Interviewer: The target is a CheW-like domain-containing protein from a Chloroflexota bacterium: MRVIFEDVVVPDVGSLDLSVPATPEIRISAVRARQLVGIYMGNYVGLFLHGQTLDELVVREDRVYWRVPVILSRGRQGRIGIVGAVDVDADTGELMLDDLLIAEIKENARNLTTRQALEPVG

The starting nanobody, numbered sequentially, is: EVQLVESGGGLVQPGGSLRLSCTASGMLFSRYDIGWYRQAPGNQRELAATISSGGTTKYADSVKGRFTISRDKNTVYLQMNSLKPEDTAVYYCHLLHKGYVTPDKEYWGQGTQVTVSS

A model of the two together, with the target as the first chain:
């Protein structure tokens, strides 16, 4: 399991402060976070979009998020590729989504589908 | 399809105050680095203030102590106090989207004019 600290002030030289101001609670498991992303992607964004098994926990100020990769996977072709990621609040289960992220996931999926159709099967 | 819309510019006397707003419907601004750049005629566009996705603020030295950046869900604000004639510029809202599997993308508003004059 990797833990990523975002928005940390890094000095040229000197002390690096990685203090967490609170003791965050994890109430949503990694497995549940993946499931929540997969349900949302499949129902509202694209039938072949799934949450992938994750190994990243993101610390941002006083909150903790599961970073769930979104994959495109089509039947017998298997996993085609990663098209984005969704942060899930580890306390509440809130999906950190907006219209721009959803649009980019759709565009990335479209681009991967087009590229796969043009490439020889190896 | 991202549209950043600035408002709150205008004409003000030296020592006065203005509050700029930048909005975009359908966006969650806590996901992005977002801020304000300004450009006076004949000059390069320069940073005024930013707020990171994690809430860390950064200010140009020329505005520090006078300007305050803040945000809510889909609005970012710039409170400008003790305005000086050298603050006269077009102020642009700027959003940085860091792609997970794609290159970073920047988005700019159309700008709002701020004029500080007697």
């Amino acid at each position: 399991m990797r833990v990523i600290f975002e928005d940390v002030v890094v000095p040229d030289v000197g002390s690096l402060d990685l203090s967490v101001p609170a003791t965050p609670e994890i109430r949503i498991s990694a497995v549940r976070a993946r499931q929540l992303v997969g349900i949302y992607m499949g129902n509202y964004v694209g039938l072949f979009l799934h949450g992938q098994t994750l190994d990243e926990l993101v610390v941002r100020e006083d909150r903790v998020y599961w970073r769930v990769p979104v994959i495109l996977s089509r039947g017998r072709q298997g996993r085609i590729g990663i098209v984005g990621a969704v942060d899930v609040d580890a306390d509440t289960g809130e999906l950190m989504l907006d219209d721009l992220l959803i649009a980019e996931i759709k565009e990335n999926a479209r681009n991967l589908t087009t590229r796969q159709a043009l490439e020889p099967v190896g | 399809e991202v549209q950043l819309v600035e408002s709150g510019g205008g004409l003000v006397q030296p020592g006065g105050s203005l509050r700029l707003s930048c909005t975009a419907s359908g966006m969650l601004f806590s996901r992005y680095d977002i801020g304000w750049y300004r450009q006076a005629p004949g000059n390069q566009r320069e940073l005024a203030a930013t707020i990171s996705s994690g809430g860390t603020t950064k200010y140009a030295d020329s505005v520090k102590g006078r300007f305050t950046i803040s945000r809510d869900k889909n609005t970012v604000y710039l409170q400008m106090n003790s305005l000086k004639p050298e603050d006269t510029a077009v102020y642009y809202c700027h959003l940085l989207h860091k792609g997970y599997v794609t290159p970073d993308k920047e988005y700019w508003g159309q700008g709002t004019q701020v004029t500080v004059s007697s």

Designer: All structures and binding changes here come from computer predictions rather than lab measurements.

Interviewer: The first round is Gly26Asn + Leu28Lys + Tyr100Val + Val101Phe. What happens?

Designer: It is predicted to bind far worse, with no reliable pose. In the starting design, our baseline, CDR1's Gly26 and Leu28 make backbone hydrogen bonds to target Asp99 and Asp98, and Leu28 lies against Met96. CDR3's Tyr100 and Val101 cover the target strand from Ile82 to Ala85. Disturbing both nonpolar patches may be too much.

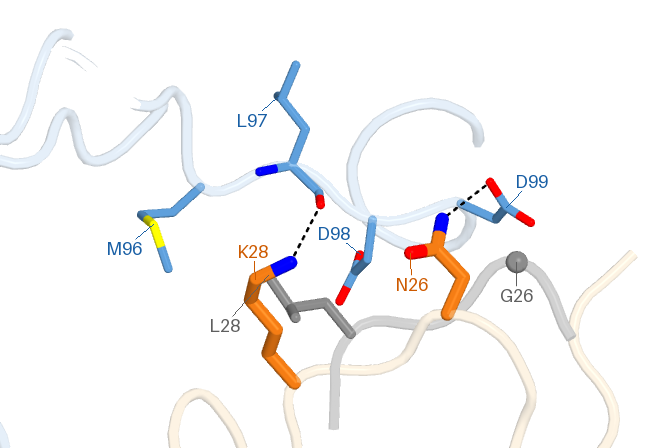
Leu28Lys and Gly26Asn near target Met96, Asp98 and Asp99, with old side chains gray, new ones orange and target residues blue. Only one of the repeated predictions is pictured each time, with dashes for its possible hydrogen bonds; only those that persist from model to model count as bonds in the text.

Interviewer: What about Ser53Lys + Gly54Thr, in CDR2?

Designer: The calculation strongly disfavors the pair and finds no dependable pose. Both original residues hydrogen-bond to target Asp7, Gly54 through its backbone. A branched threonine might not adopt the shape glycine allows, though either mutation could be responsible.

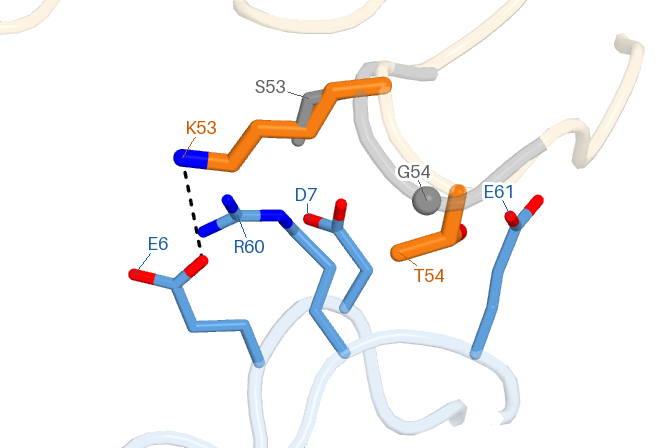
Gly54Thr and Ser53Lys beside target Glu6, Asp7, Arg60 and Glu61.

Interviewer: And Leu28Phe + Ser30Gly + His97Arg + Thr102Ser?

Designer: That is computed to be unfavorable. In CDR1, Phe28 keeps the backbone bond to target Asp98 but stops packing against it, and Gly30 loses a faint touch on Met96. In CDR3, Arg97 turns histidine's hydrogen bond with target Glu104 into a salt bridge, and Ser102 also bonds to Glu104. Those apparent gains do not carry the set.

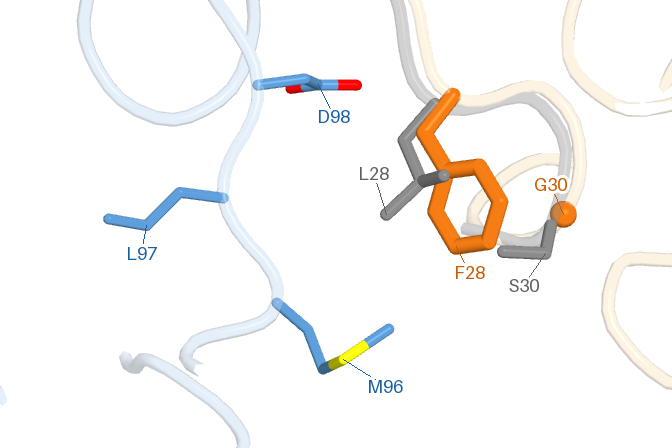
Leu28Phe and Ser30Gly near target Met96, Leu97 and Asp98.

Interviewer: How does Gly26Asp + Tyr100Leu fare?

Designer: It is predicted to impair binding severely, leaving the pose uncertain. Asp26 would bring negative charge near target Asp99, while leucine may not cover target Gly84 and Ala85 as a flat ring does.

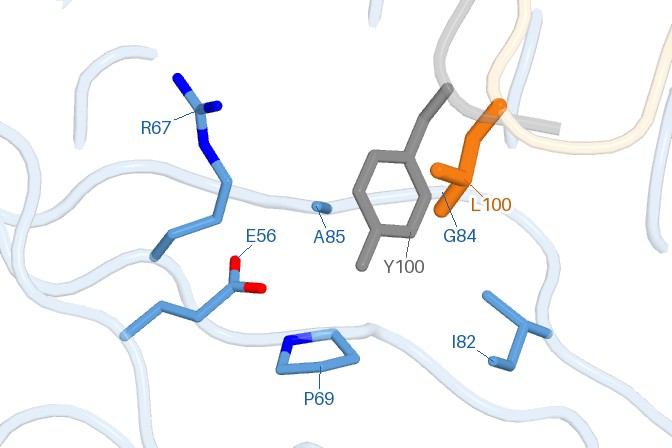
Tyr100Leu among target Arg67, Ile82, Gly84 and Ala85.

Interviewer: Next is Leu28Ile + Ser30Ala + Arg31Gln + Ser52Asp.

Designer: This is computed to be highly unfavorable, and no convincing complex forms. The baseline's Arg31, in CDR1, makes a salt bridge with target Asp98, bonds to the Met96 backbone and packs against Met96 and Leu101. Glutamine lacks that charge, and Asp52 could repel target Asp7, which Ser52 only grazes.

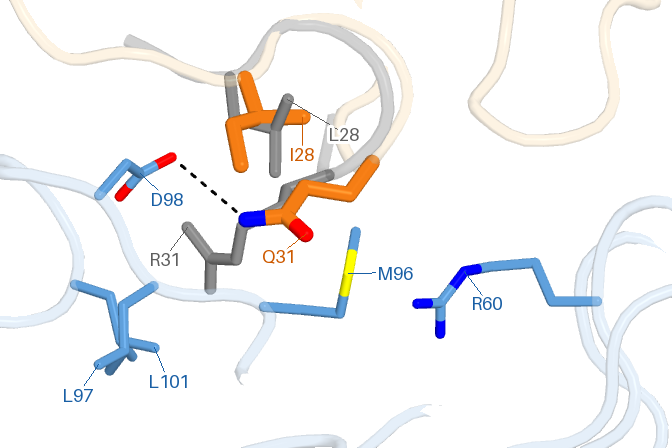
Arg31Gln and Leu28Ile near target Met96, Asp98 and Leu101.

Interviewer: What does Ser53Lys + Thr102Ser do?

Designer: It is predicted to improve binding and becomes the baseline. Lys53 trades serine's hydrogen bond to target Asp7 for a salt bridge with Glu6 and packing against Arg60, despite the positive charge of Arg60 and Arg67 nearby. Ser102 hydrogen-bonds to Glu104 and Asn108 on the target helix, which threonine only brushed. Either may supply the gain. Since lysine is accepted here, Gly54Thr looks the likelier problem in round two.

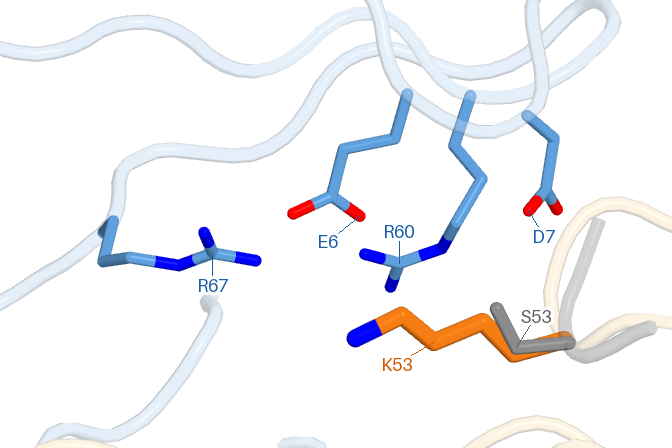
Ser53Lys with target Glu6, Asp7, Arg60 and Arg67.

Interviewer: From there, what about Gly26Ile + Arg31Glu + Gly55Leu + His97Phe?

Designer: The variant is predicted to bind much worse and has no trustworthy pose. Glu31 reverses the charge facing target Asp98, and Phe97 cannot make histidine's hydrogen bond to target Glu104. Both glycines also give way to bulky residues, so there are several plausible causes.

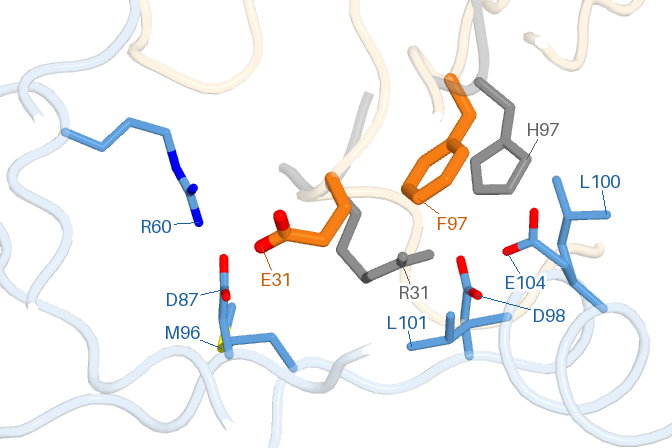
Arg31Glu and His97Phe laid onto the earlier pose, near target Met96, Asp98, Leu100 and Glu104.

Interviewer: And Gly54Lys + Tyr100Asn?

Designer: The pair is heavily disfavored by the calculation, with no settled pose. Lysine might seem suited to target Asp7, but Gly54 bonds to it through the backbone, which a side chain could distort. Asparagine is small and polar for the surface Tyr100 covers, now including target Arg67.

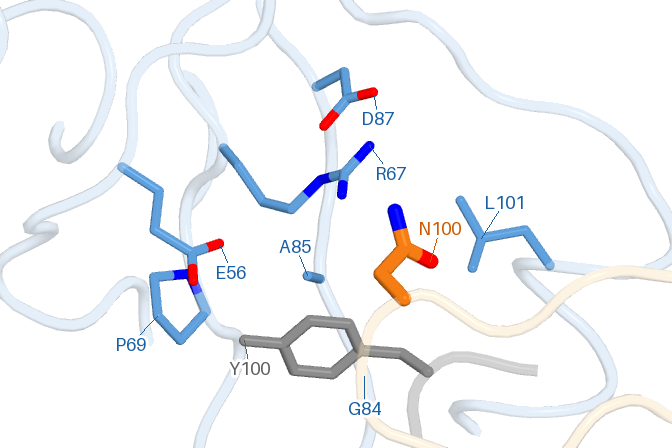
Tyr100Asn near target Arg67, Gly84 and Ala85.

Interviewer: How about Lys53Asn + Ser102Thr?

Designer: That is predicted to impair binding. Asn53 still rests on target Arg60 but loses the Glu6 salt bridge, and Thr102 bonds to target Glu104 but not Asn108. Binder Arg31 also slips off target Leu97. New links from binder Gly55 and Arg71 to target Glu61 apparently do not compensate.

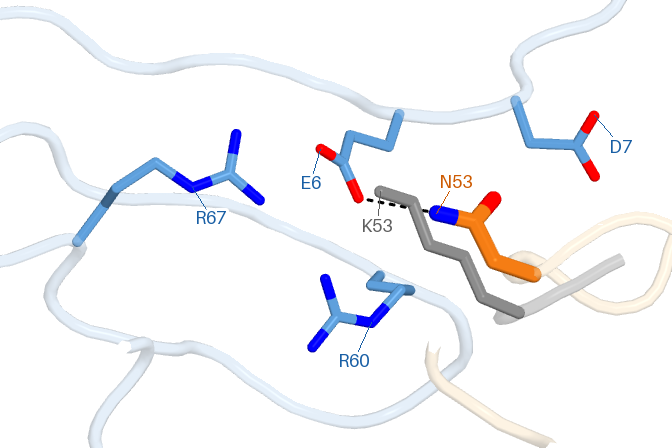
Lys53Asn beside target Glu6, Asp7, Arg60 and Arg67.

Interviewer: What comes of Met27Asp + Gly55Leu + Tyr100Arg + Ser102Thr?

Designer: A much worse binder is predicted, with its placement unresolved. CDR1's Met27 normally lies against target Leu100, a greasy partner ill suited to aspartate. Arg100 would put positive charge near target Arg67, which may add to the trouble.

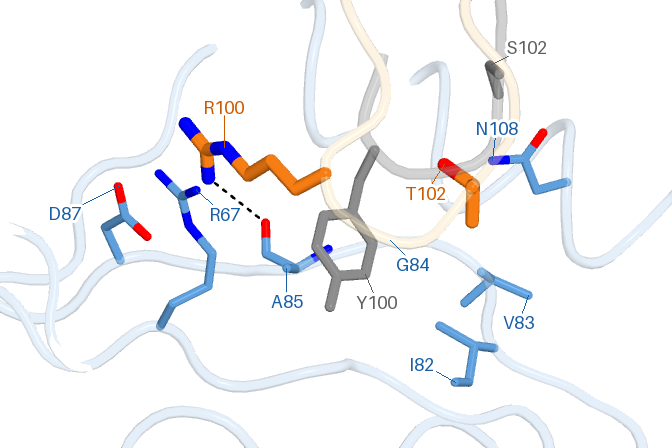
Tyr100Arg and Ser102Thr near target Arg67, Ile82, Ala85 and Asn108.

Interviewer: And Ser30Asp + Asp33Gly, both in CDR1?

Designer: They are computed to be very unfavorable, although Gly33 removes a negative charge near target Asp7. Neither new residue holds a steady contact. Binder Val101 gains packing on target Asn108, but binder Met27 loses target Leu100, and Arg31 stops packing on Met96 and Leu97. The old residues may help shape the loop.

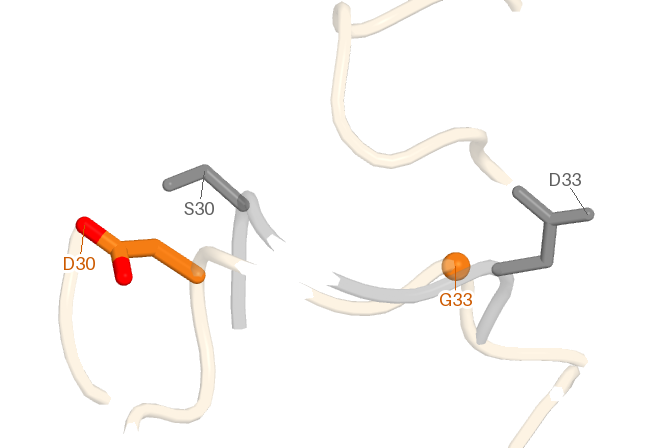
Ser30Asp and Asp33Gly, with the old binder laid onto the new pose and no target residue close enough to draw.

Interviewer: What about Gly54Gln + Tyr100Asp?

Designer: Binding is predicted to be greatly impaired, and no pose is credible. Aspartate could in principle pair with target Arg67, but it gives up the ring lying across Ile82, Gly84 and Ala85. As in round eight, the simultaneous loss of Gly54 prevents assigning blame.

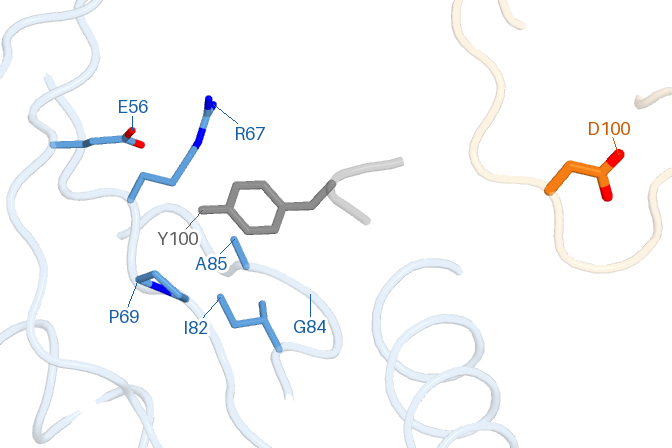
Tyr100Asp laid onto the earlier pose, near target Arg67, Ile82, Gly84 and Ala85.

Interviewer: How does Leu28Ile + Lys53Asn compare?

Designer: It is predicted to bind worse than the baseline. Ile28, like phenylalanine earlier, keeps target Met96 and the backbone bond to Asp98 but loses the packing on Asp98. Asn53 again forfeits the Glu6 salt bridge, and binder Arg31 again leaves target Leu97. Both asparagine variants fall behind, which suggests the lysine contributes.

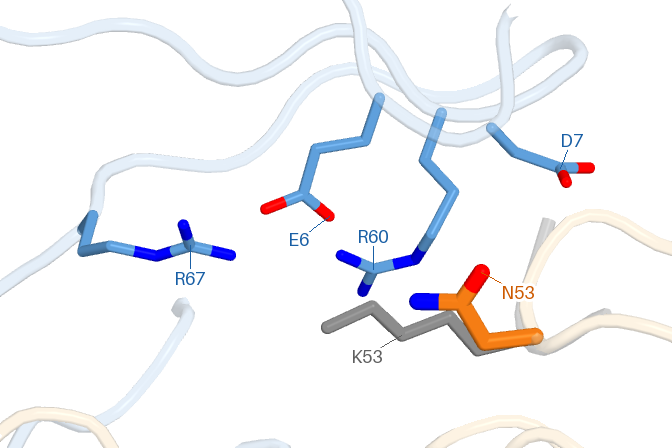
Lys53Asn with target Glu6, Asp7, Arg60 and Arg67.

Interviewer: Then Gly26Gln + Arg31Gly + Val101Tyr + Ser102Arg?

Designer: The calculation disfavors it by a wide margin and cannot place it confidently. Gly31 removes the side chain lying along target Met96 to Asp98. Tyrosine may crowd target Ile82 and Val83, where valine fits, and arginine may be too long for serine's place by Glu104 and Asn108.

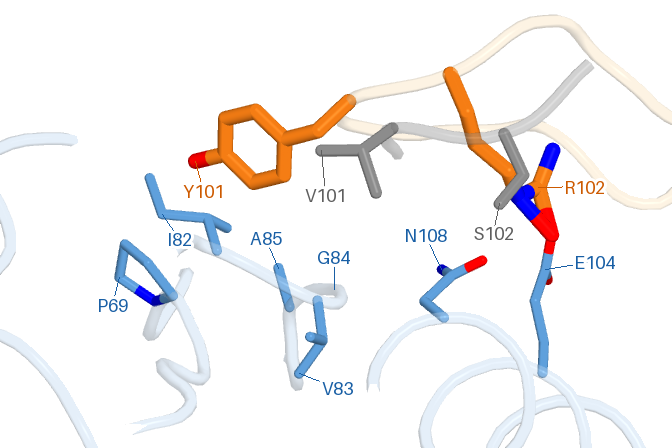
Val101Tyr and Ser102Arg near target Ile82, Val83, Glu104 and Asn108.

Interviewer: What happens with Tyr32Arg + Gly54Asp?

Designer: These are computed to be strongly unfavorable, without a clear pose. CDR1's Tyr32 both hydrogen-bonds to target Asp98 and packs against Leu100, and arginine may not do both jobs. Asp54 would also set acid against acid at target Asp7.

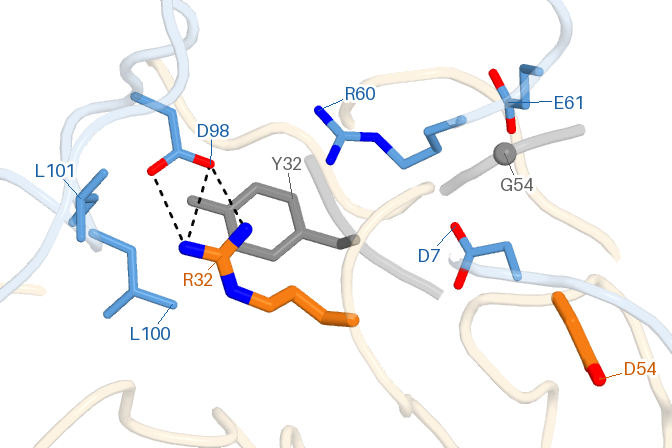
Tyr32Arg and Gly54Asp near target Asp7, Asp98 and Leu100.

Interviewer: And Gly26Lys + Arg31Lys + Gly55Asn + Tyr100His?

Designer: The set is predicted to bind far worse, again with no firm pose. Lys31 keeps its charge and Lys26 could complement target Asp99, so the old contacts offer no simple explanation. Histidine's smaller, more polar ring may cover the target strand poorly.

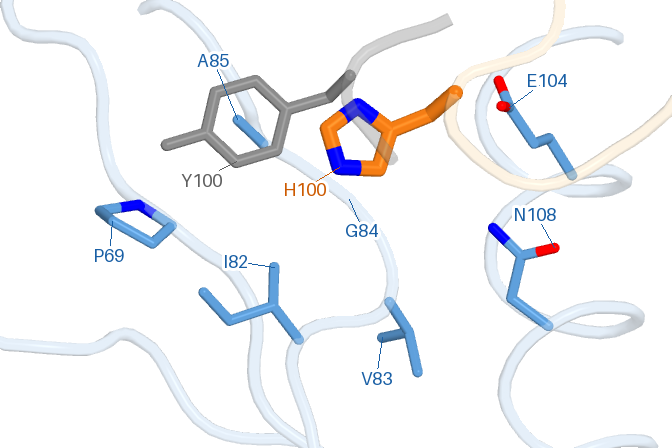
Tyr100His near target Pro69, Ile82, Gly84 and Ala85.

Interviewer: What about Met27Tyr + Ser52Asn + Gly99Tyr + Tyr100Glu?

Designer: It is predicted to impair binding badly, and the pose is undetermined. Glu100 puts charge on a largely nonpolar target patch, while Tyr99 adds bulk where glycine just skims target Glu104. Met27's packing on target Leu100 and the hydrogen bond Ser52 now makes to Asp7 are also at risk.

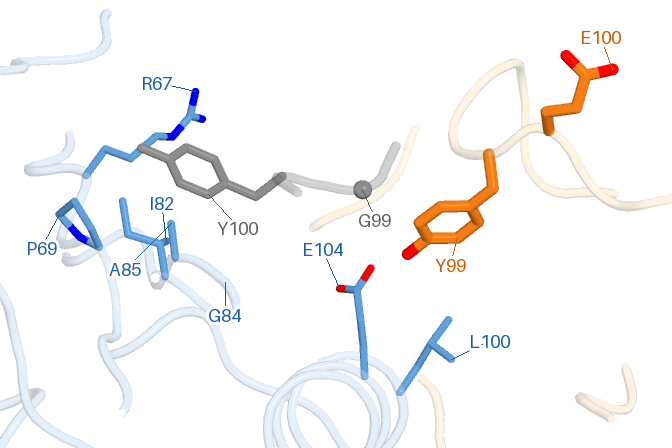
Tyr100Glu and Gly99Tyr laid onto the earlier pose, near target Arg67, Ile82, Ala85 and Glu104.

Interviewer: And Gly26Arg + Phe29Leu + Arg31Met + Ser52Thr?

Designer: This combination is favored by the calculation and becomes the baseline. Arg26 keeps the backbone bond to target Asp99 and adds packing and a salt bridge there. Thr52 keeps the hydrogen bond to target Asp7 and also packs against it. Met31 gives up arginine's polar bonds and its contact with target Leu101, yet still lies along Met96, Leu97 and Asp98. Position 29 has no steady contact before or after, and binder Leu28 stops packing on Asp98. No single mutation can take the credit, but neither Gly26 nor Arg31 is indispensable.

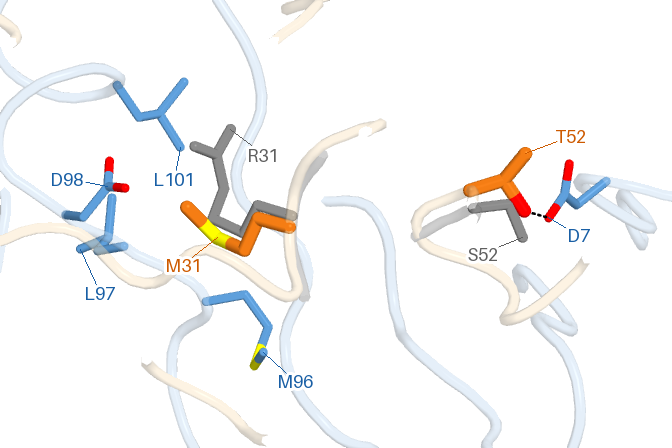
Arg31Met and Ser52Thr beside target Asp7, Met96, Leu97 and Asp98.

Interviewer: Which design is best overall?

Designer: That one, carrying Gly26Arg + Phe29Leu + Arg31Met + Ser52Thr + Ser53Lys + Thr102Ser. It is predicted to bind far better than the start, though confidence in its interface is only moderate.

Its sequence is: EVQLVESGGGLVQPGGSLRLSCTASRMLLSMYDIGWYRQAPGNQRELAATITKGGTTKYADSVKGRFTISRDKNTVYLQMNSLKPEDTAVYYCHLLHKGYVSPDKEYWGQGTQVTVSS

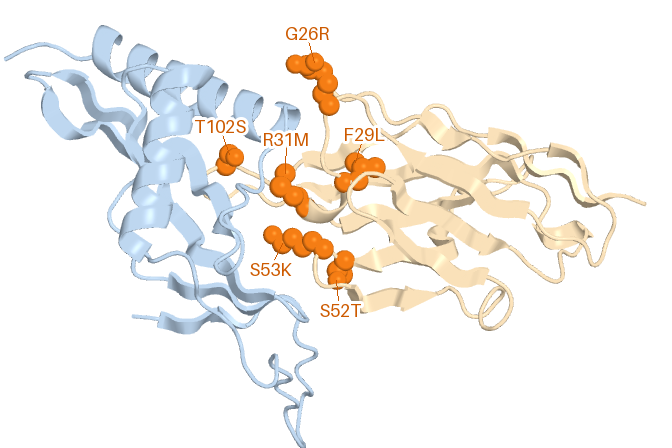
The final complex, with the target pale blue, the binder pale orange and side chains that differ from the start as orange spheres.

Interviewer: What does this target want from a binder?

Designer: The predictions favor nonpolar packing bordered by partners for the target's acidic residues. Along target Met96 to Leu100, they favor binder Met27, Leu28, Met31 and Tyr32, with Arg26 reaching Asp99. Against target Ile82 to Ala85, they favor aromatic Tyr100 and compact Val101. Binder His97 and Ser102 offer hydrogen bonds to target Glu104, Thr52 and Gly54 serve target Asp7, and positively charged Lys53 pairs with Glu6.

Every variant replacing binder Gly54 or Tyr100 is predicted to bind far worse, as is every one adding an acidic residue, so those changes look best avoided. Mutations always come in groups here, however, so these preferences remain inferences.